Varying a nanobody against a bacterial DUSAM domain-containing protein

The target is a DUSAM domain-containing protein from bacteria: MSEKIDWDPIRALARRVIREGAPLVLDDDVRALLRRTAREVGISDANAEQALSTEVGALELLRESSRRITDGSNRLMDALHRMYRHQKAGDFDSARQEMRDVLSVEVVPHYREVAEGQLEDLEDEP

The starting nanobody, numbered sequentially along its chain, is: QVQLQESGGGLVQPGGSLRLSCAASGFTIDDYSMSWVRQAPGEGREWVSYILRGAPLSYYADSVKGRFTIARDNVKNTLYLLMDSLKSDDTAVYYCARGRPRRLVIIDDEDFDVWGQGTQVTVSS

The predicted pose of the binder on its target:
């Protein structure tokens, strides 16, 4: 069964460490969270393990993972709203282009899947 | 038999917190984009927040960003709105609404096909 993505734990860790300045303590639970999140945001297992070999690398992994989640969410949600407005106006070419533009830059697999699904749904339109 | 029932509203002082619940029956909540919409007396409906079907993606009105959190519990088939730092401007009837089938994003009232009856939230000193 596919697992539901839950980014609340990584957001909480990022808040404590990045925003509030707490030290990043690399216990087994934090390492597992960083590995899982890295996969979920499109960072290879090899790059994640290399990052986790040092405290500086682990912090960079946390920052990059958090950036991909936030920037990708904002980009995708804004594009989805523009797409829908085009769709309601009957401009299906512009609607499809909004999703293609997301896919040209997006690396997070889940965000890509949302955009691809919308393109598939729009293929039946004029 | 498809129904949404809100609860958890009440009277709270400014700065206080409330958690609203929306119990869904007759459908699986994760299959739909789900939303909270509010209406203050004498005003039109104001969209508050929604969560995308099948995804951990949420969108918030600027007026509530950072103070409200939308959450979905698929085990209980229930949508939540966690409201912190409440202000008098948050006084309204809060409705839970289900997005139309196959609708991912929600822009206006026509994008919803099921509404709850609403729960009153009153923020006053």
């Amino acid at each position: 069964m596919s697992e539901k993505i839950d980014w609340d734990p990584i957001r909480a860790l990022a808040r404590r460490v990045i925003r509030e300045g707490a030290p990043l303590v690399l216990d087994d639970d934090v390492r597992a969270l960083l590995r899982r999140t890295a996969r979920e945001v499109g960072i290879s297992d090899a790059n994640a393990e290399q990052a986790l070999s040092t405290e500086v690398g682990a912090l960079e992994l946390l920052r990059e993972s958090s950036r991909r989640i936030t920037d990708g969410s904002n980009r995708l949600m804004d594009a989805l709203h523009r797409m829908y407005r085009h769709q309601k106006a009957g401009d299906f070419d512009s609607a499809r282009q909004e999703m293609r533009d997301v896919l040209s830059v997006e690396v997070v697999p889940h965000y890509r899947e949302v955009a691809e699904g919308q393109l598939e749904d729009l293929e039946d339109e004029p | 038999q498809v129904q949404l029932q809100e609860s958890g509203g009440g009277l709270v002082q400014p700065g206080g917190s409330l958690r609203l619940s929306c119990a869904a029956s007759g459908f699986t909540i994760d299959d739909y984009s789900m939303s909270w919409v509010r209406q203050a007396p004498g005003e039109g409906r104001e969209w508050v927040s929604y969560i995308l079907r099948g995804a951990p993606l949420s969108y918030y009105a600027d007026s509530v960003k950072g103070r409200f959190t939308i959450a979905r519990d698929n085990v209980k088939n229930t949508l939540y709105l966690l409201m912190d730092s409440l202000k008098s401007d948050d006084t309204a009837v809060y409705y839970c609404a289900r997005g139309r089938p196959r609708r991912l994003v929600i822009i206006d009232d026509e994008d919803f096909d099921v509404w709850g009856q609403g729960t009153q939230v009153t923020v006053s000193s």

Every structure and every shift in binding described here is a computational prediction, unconfirmed by measurement.

Does Asp111Tyr, in the nanobody's CDR3 loop, make binding stronger, weaker or no different? No different, by prediction. The new ring rests against the target's Tyr84, but the starting design cannot be placed reliably on the target, so there are no earlier contacts to compare. The start remains the incumbent, the best design so far.

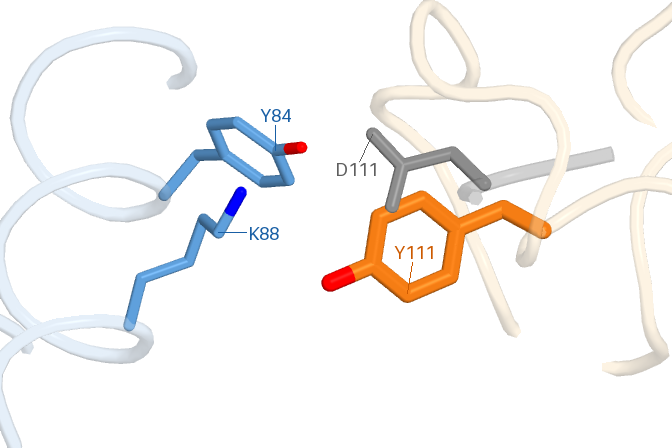
Asp111Tyr beside target Tyr84 and Lys88, with the old side chain gray, the new one orange and target residues blue. The close-ups each come from a single predicted structure, whose polar contacts are dashed; the text follows the consensus of the predictions, so the two can differ.

How does Leu52Arg, in CDR2, rate as a change to binding? Neutral, the prediction suggests. A hydrophobic side chain becomes long and positively charged, but neither version has a dependable binding position from which to read contacts.

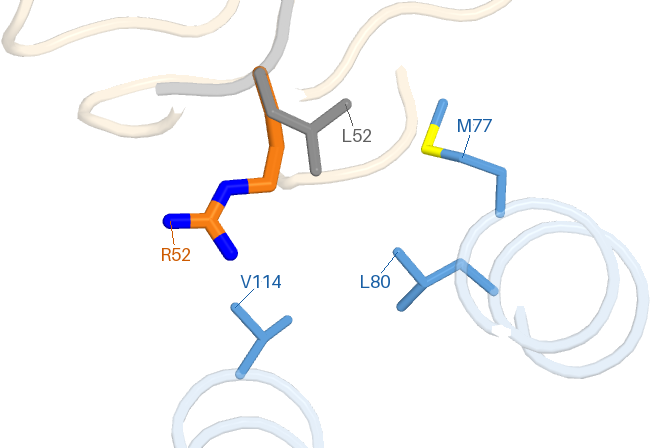
Leu52Arg with target Met77, Leu80 and Val114.

Is Ala55Ser, also in CDR2, deleterious to binding? No, it is predicted to be highly advantageous. The nanobody now takes up a defined position, with Ser55 touching the target's His110 and hydrogen-bonding to it. Alanine lacks the hydroxyl for such a bond, which plausibly helps anchor the loop. This mutant becomes the incumbent.

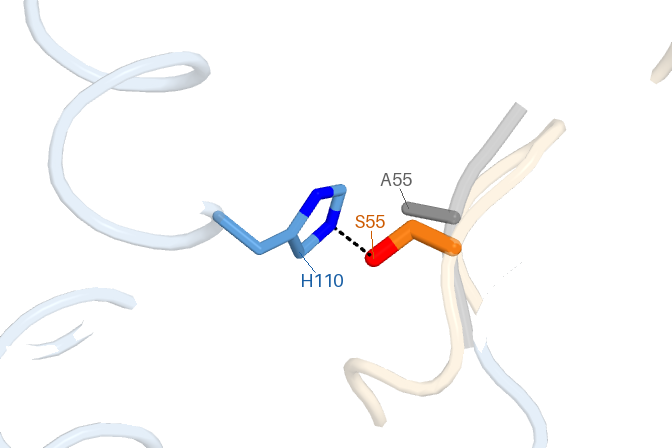
Ala55Ser beside target His110.

What is the binding outcome of Arg103Val with Asp108Trp, both in CDR3? A predicted reduction. Neither residue at 103 holds a steady contact. Asp108 forms a salt bridge with the target's Lys88, whereas tryptophan only grazes that lysine and Arg85. Losing the charge pair is a likely cause, though the two changes are not tested apart.

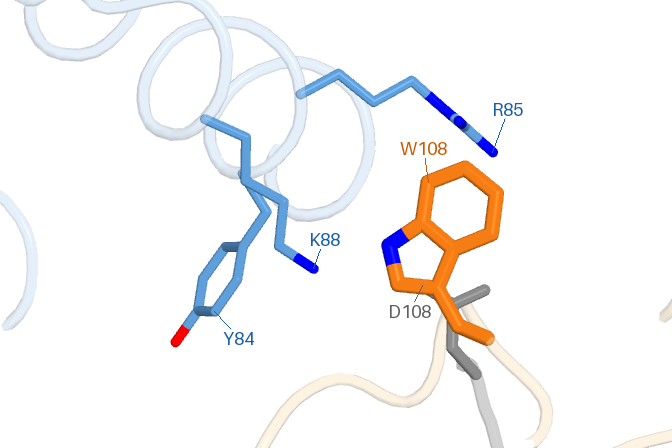
Asp108Trp with target Tyr84, Arg85 and Lys88.

Where does Leu57Pro belong: stronger, weaker or unchanged? Weaker, as modelled. This CDR2 leucine lies against the target's Ser73, Leu76, Met77 and Tyr111, and proline keeps only the last three. The binder's Ser58 gains a backbone hydrogen bond to target Ser73, but its Leu104 loses target Gln118. Proline's shorter reach or rigid backbone may be responsible.

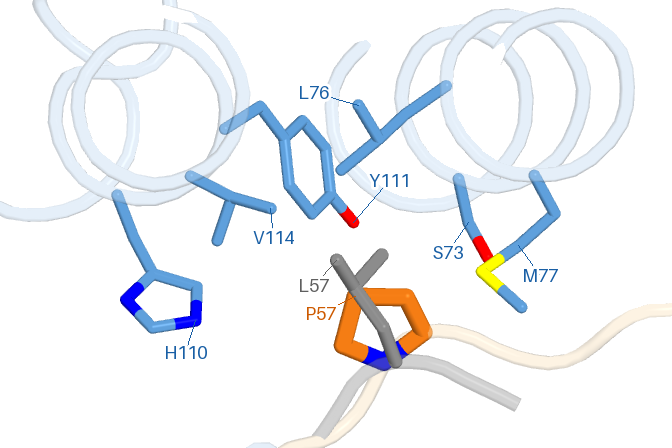
Leu57Pro among target Ser73, Leu76, Met77, His110, Tyr111 and Val114.

How should the CDR2 pair Pro56Ser and Ser58Ala be rated? Very harmful, on the computed evidence. Pro56 nestles against the target's hydrophobic Ile5 and Trp7, which polar serine merely skims. Position 58 goes from light contact to a backbone hydrogen bond with target Ser73, while the binder's Leu57 loses target Met77. The lost hydrophobic packing probably outweighs the new bond.

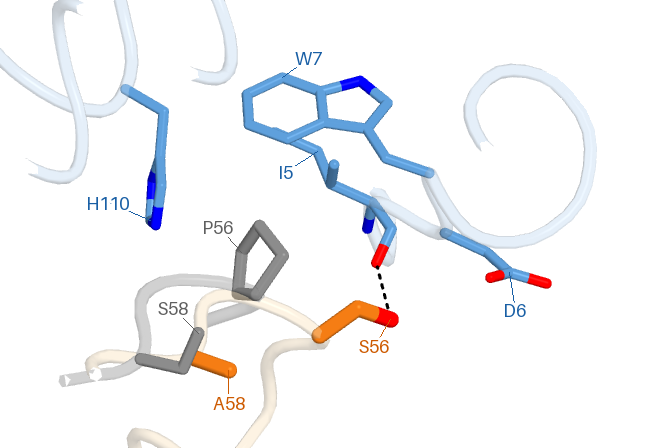
Pro56Ser and Ser58Ala with target Ile5, Asp6, Trp7 and His110.

Does Pro56Val damage binding? Yes, it is predicted to. Valine meets the same target residues as proline, Ile5 and Trp7, so the contacts do not explain the drop. Proline's ring may also hold the loop in a useful shape.

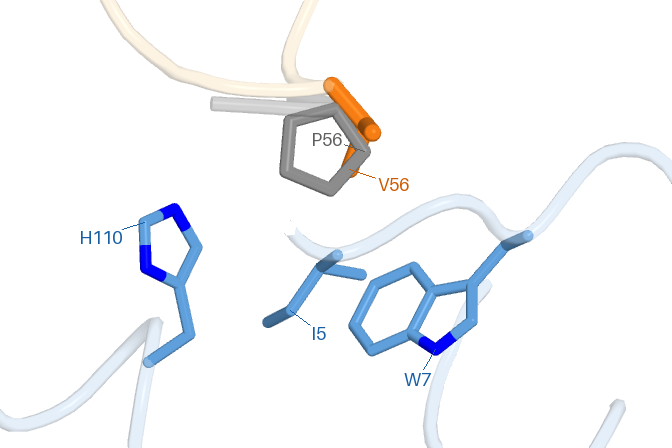
Pro56Val with target Ile5, Trp7 and His110.

What happens to binding with Leu52Asp and Ser58Ile together? A large modelled reduction. Leu52 sits against the target's Met77, while charged aspartate finds no lasting partner. Ile58 reaches target Arg11 and makes a backbone hydrogen bond to Ser73.

The whole nanobody shifts, breaking the hydrogen bonds from its Tyr50 and Ser55 to target His81 and His110. Target Asp78 gains a salt bridge with the binder's Lys65, but also a like-charged neighbour in the binder's Asp62. Either change could drive this rearrangement.

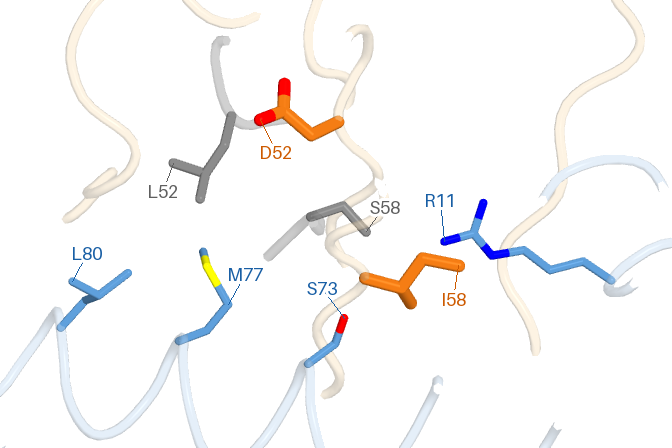
Ser58Ile and Leu52Asp with target Arg11, Ser73, Met77 and Leu80.

Is the Leu52Val mutant a stronger binder, a weaker one or the same? Stronger, by prediction. Valine keeps leucine's contact with target Met77, and its smaller size may let the loop settle better. The binder's Pro56 and Ser58 gain backbone hydrogen bonds to target Arg11 and Ser73, and its framework Asp84 pairs with target Arg15. In exchange, its Asp108 loses the salt bridge to target Lys88, and its Asp111 a hydrogen bond to target Tyr84. Val52 joins Ser55 in the incumbent.

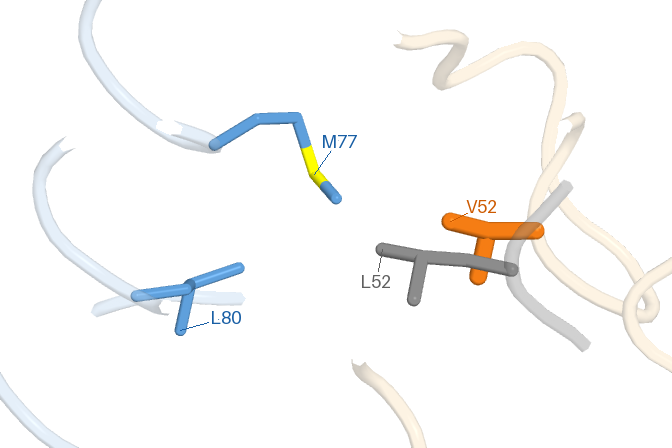
Leu52Val beside target Met77 and Leu80.

How does Gly54Trp, in CDR2, rate for binding? Harmful, the prediction suggests. Glycine has no steady target contact, and the big indole only brushes the target's His110, while the binder's Asp84 loses its packing against target Arg19. The loop may need glycine's backbone freedom.

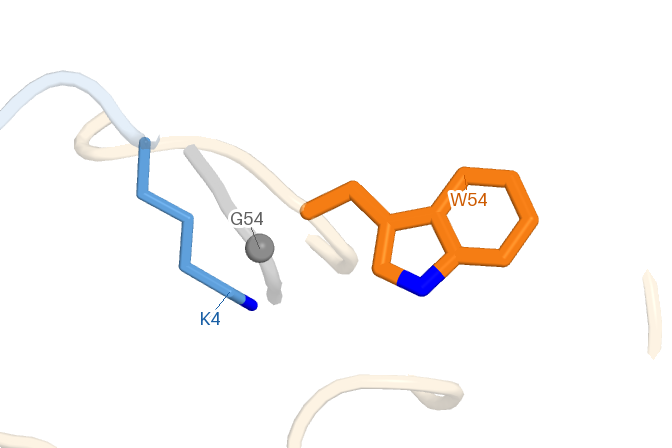
Gly54Trp with target Lys4.

Is Leu104Trp, in CDR3, detrimental to binding? Yes, severely so in the model. Leucine touches the target's Leu80 and Gln118. Tryptophan lies against Val114 instead, and the binder's Arg103 loses contact with target Tyr84. Both side chains are hydrophobic, so size or shape is the likely problem.

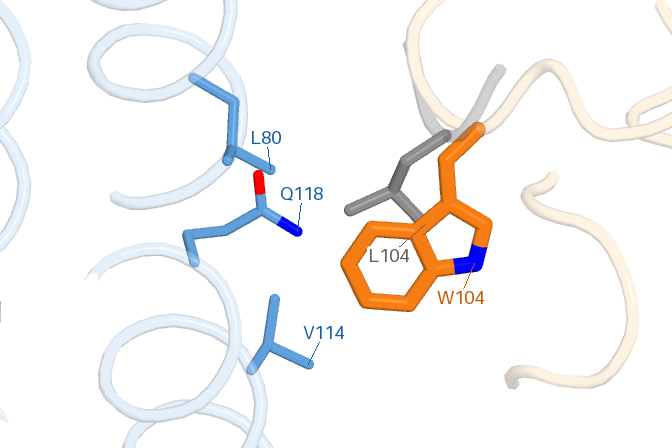
Leu104Trp with target Leu80, Val114 and Gln118.

What does Tyr59Asn, in CDR2, do to binding? It brings a predicted reduction. Tyrosine spans Met77, Asp78 and His81 on a target helix and hydrogen-bonds to Asp78. Asparagine keeps only Met77, apparently too short to do the rest. The binder's Asp84 also loses a salt bridge with target Arg19.

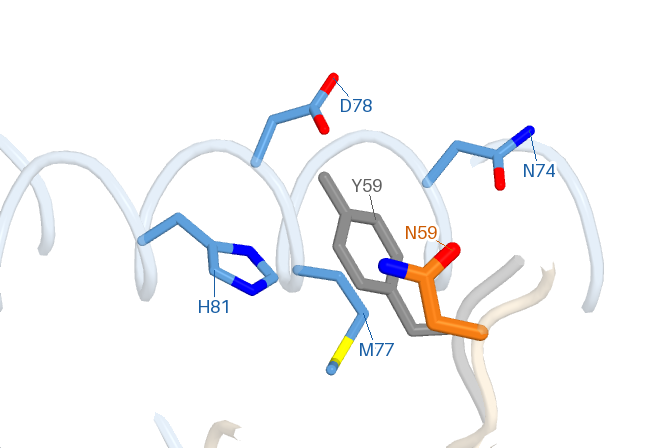
Tyr59Asn with target Asn74, Met77, Asp78 and His81.

Does Ser55Ala strengthen binding, weaken it or leave it alone? It weakens computed binding. Without the hydroxyl, the hydrogen bond to target His110 gives way to a faint touch. The binder's Pro56 and Tyr59 also lose their bonds to target Arg11 and Asp78, supporting the idea that Ser55 steadies the whole loop.

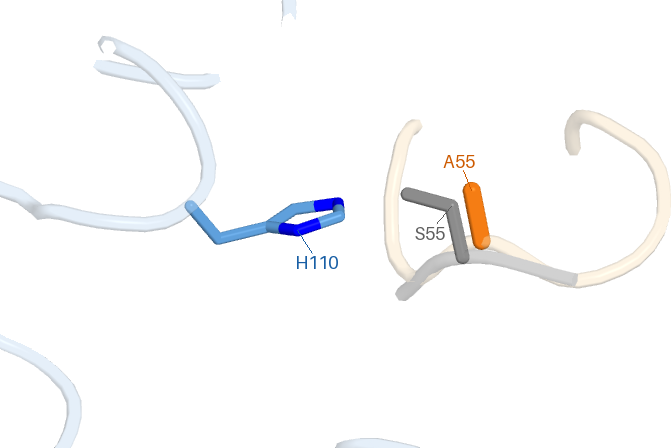
Ser55Ala beside target His110.

What rating suits the CDR3 pair Arg102Gly and Ile106Val? Highly beneficial, according to the prediction. Arg102 has no steady contact, Ile106 only grazes target His81, and neither replacement holds on to the target. The nanobody shifts, however, and its Asp108 gains backbone and side-chain hydrogen bonds to target Tyr84, plus a salt bridge with Lys88. Its Tyr50 and Pro56 give up bonds to target His81 and Arg11.

The smaller residues may let CDR3 sit differently, though neither can be credited alone. Both are carried into the new incumbent.

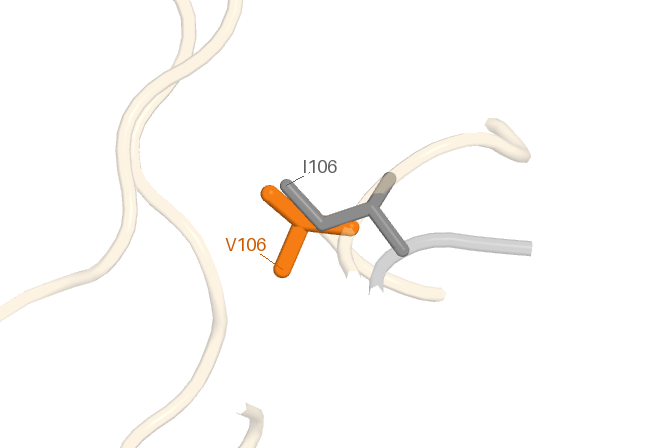
Ile106Val, with the old binder laid onto the new pose and no target residue near enough to draw.

Is Tyr59Thr deleterious to binding? Yes, and the predicted loss is large. Like asparagine, threonine retains target Met77 but loses Asp78 and His81. The binder's Tyr50 regains His81, while its Asp30 loses packing against target Lys4 and its Asp108 the backbone bond to target Tyr84. Again, a short polar residue seems unable to replace the ring.

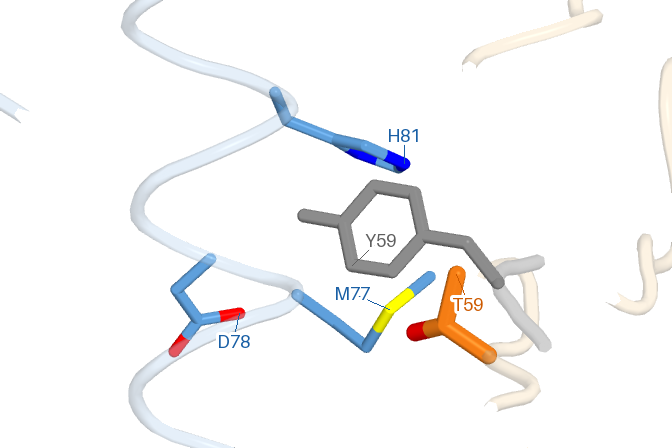
Tyr59Thr with target Met77, Asp78 and His81.

What is the outcome of Leu57Tyr combined with Glu110Asp in CDR3? A steep fall in predicted binding. Tyrosine keeps target Met77 but trades Ser73 and Tyr111 for Asn74 and a hydrogen bond to Asp78. Glu110 forms a salt bridge with target Lys88, which the shorter aspartate scarcely reaches. The binder's Ser55 loses its bond to target His110, and its Asp30 and Pro56 their packing against target Lys4 and Ile5. Both changes may contribute.

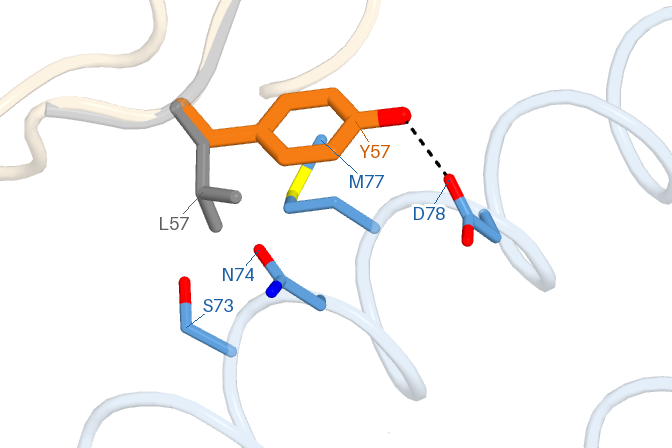
Leu57Tyr with target Ser73, Asn74, Met77 and Asp78, the old binder laid onto the new pose.

Which describes the Ser58Phe mutant: stronger, weaker or unchanged? Much weaker, as modelled. Serine only skims target Met77, whereas phenylalanine leans on Arg11. Over in CDR3, Ile107 gains target His81, but Leu104 loses target Leu80 and Asp108 its backbone bond to target Tyr84. Bulk here may disturb the fit across the interface.

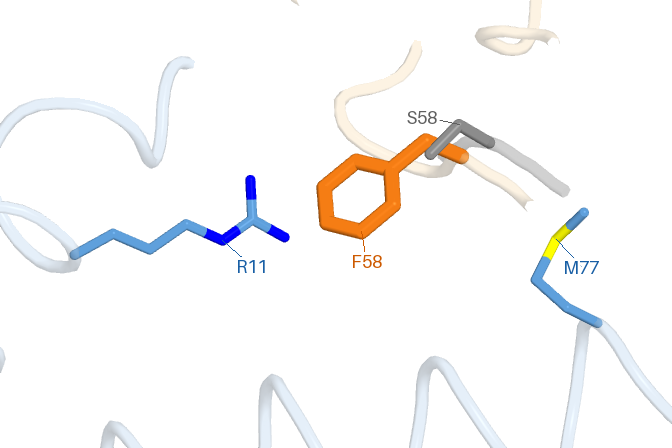
Ser58Phe with target Arg11 and Met77.

How do Leu57Trp and the CDR3 change Val105Ile rate together? Very harmful, by prediction. Tryptophan keeps target Met77 and Tyr111, adds Leu76 and hydrogen-bonds to Ser73. Isoleucine adds target His81 to valine's Leu80 and Tyr84.

Elsewhere, the binder's Tyr50 bonds to target His81, but it and Val52 both lose target Met77. The binder's Asp30 loses packing against target Lys4, and its Arg103 nears the target's like-charged Lys88. Extra bulk at either site may win local contacts at the expense of the overall fit.

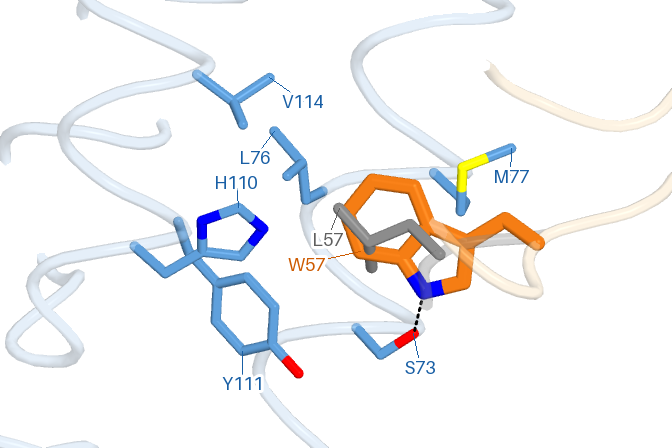
Leu57Trp among target Ser73, Leu76, Met77, His110, Tyr111 and Val114.

The best design overall carries Leu52Val, Ala55Ser, Arg102Gly and Ile106Val, and is predicted to bind far better than the start: QVQLQESGGGLVQPGGSLRLSCAASGFTIDDYSMSWVRQAPGEGREWVSYIVRGSPLSYYADSVKGRFTIARDNVKNTLYLLMDSLKSDDTAVYYCARGRPGRLVVIDDEDFDVWGQGTQVTVSS

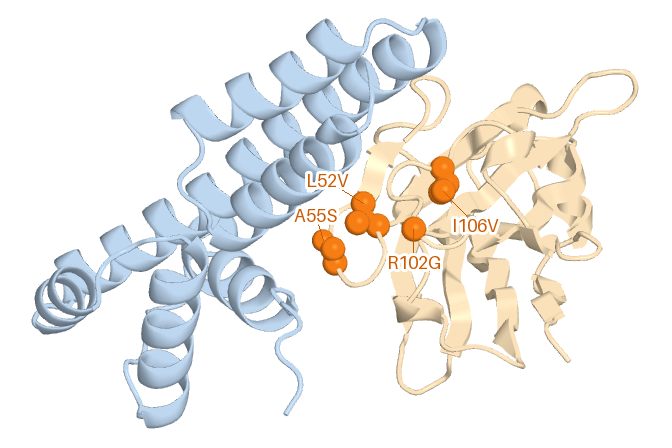
The final complex, with the target pale blue, the binder pale orange and side chains that differ from the start as orange spheres.

Against this target, the predictions favor a CDR2 that surrounds the target's Met77 with Tyr50, a compact hydrophobic valine at 52, leucine at 57 and tyrosine at 59, which also reaches target Asp78 and His81. They favor a serine hydroxyl at 55 for target His110 and proline at 56 for target Ile5 and Trp7. In CDR1, Asp30 pairs with target Lys4.

In CDR3, the favored design lays Leu104, Val105 and Ile107 over the target's Leu80, Tyr84 and Gln118. Its acidic Asp108 and Glu110 meet target Lys88, and Asp108 and Asp111 hydrogen-bond to target Tyr84. Smaller residues at 102 and 106, tested only as a pair, seem to help indirectly.

The predictions disfavor large aromatics at binder positions 54, 58 and 104, proline at 57 and short polar residues at 59. Paired changes also warn, less firmly, against aromatics at 57, aspartate at 52 and removing or shortening the acids that reach target Lys88.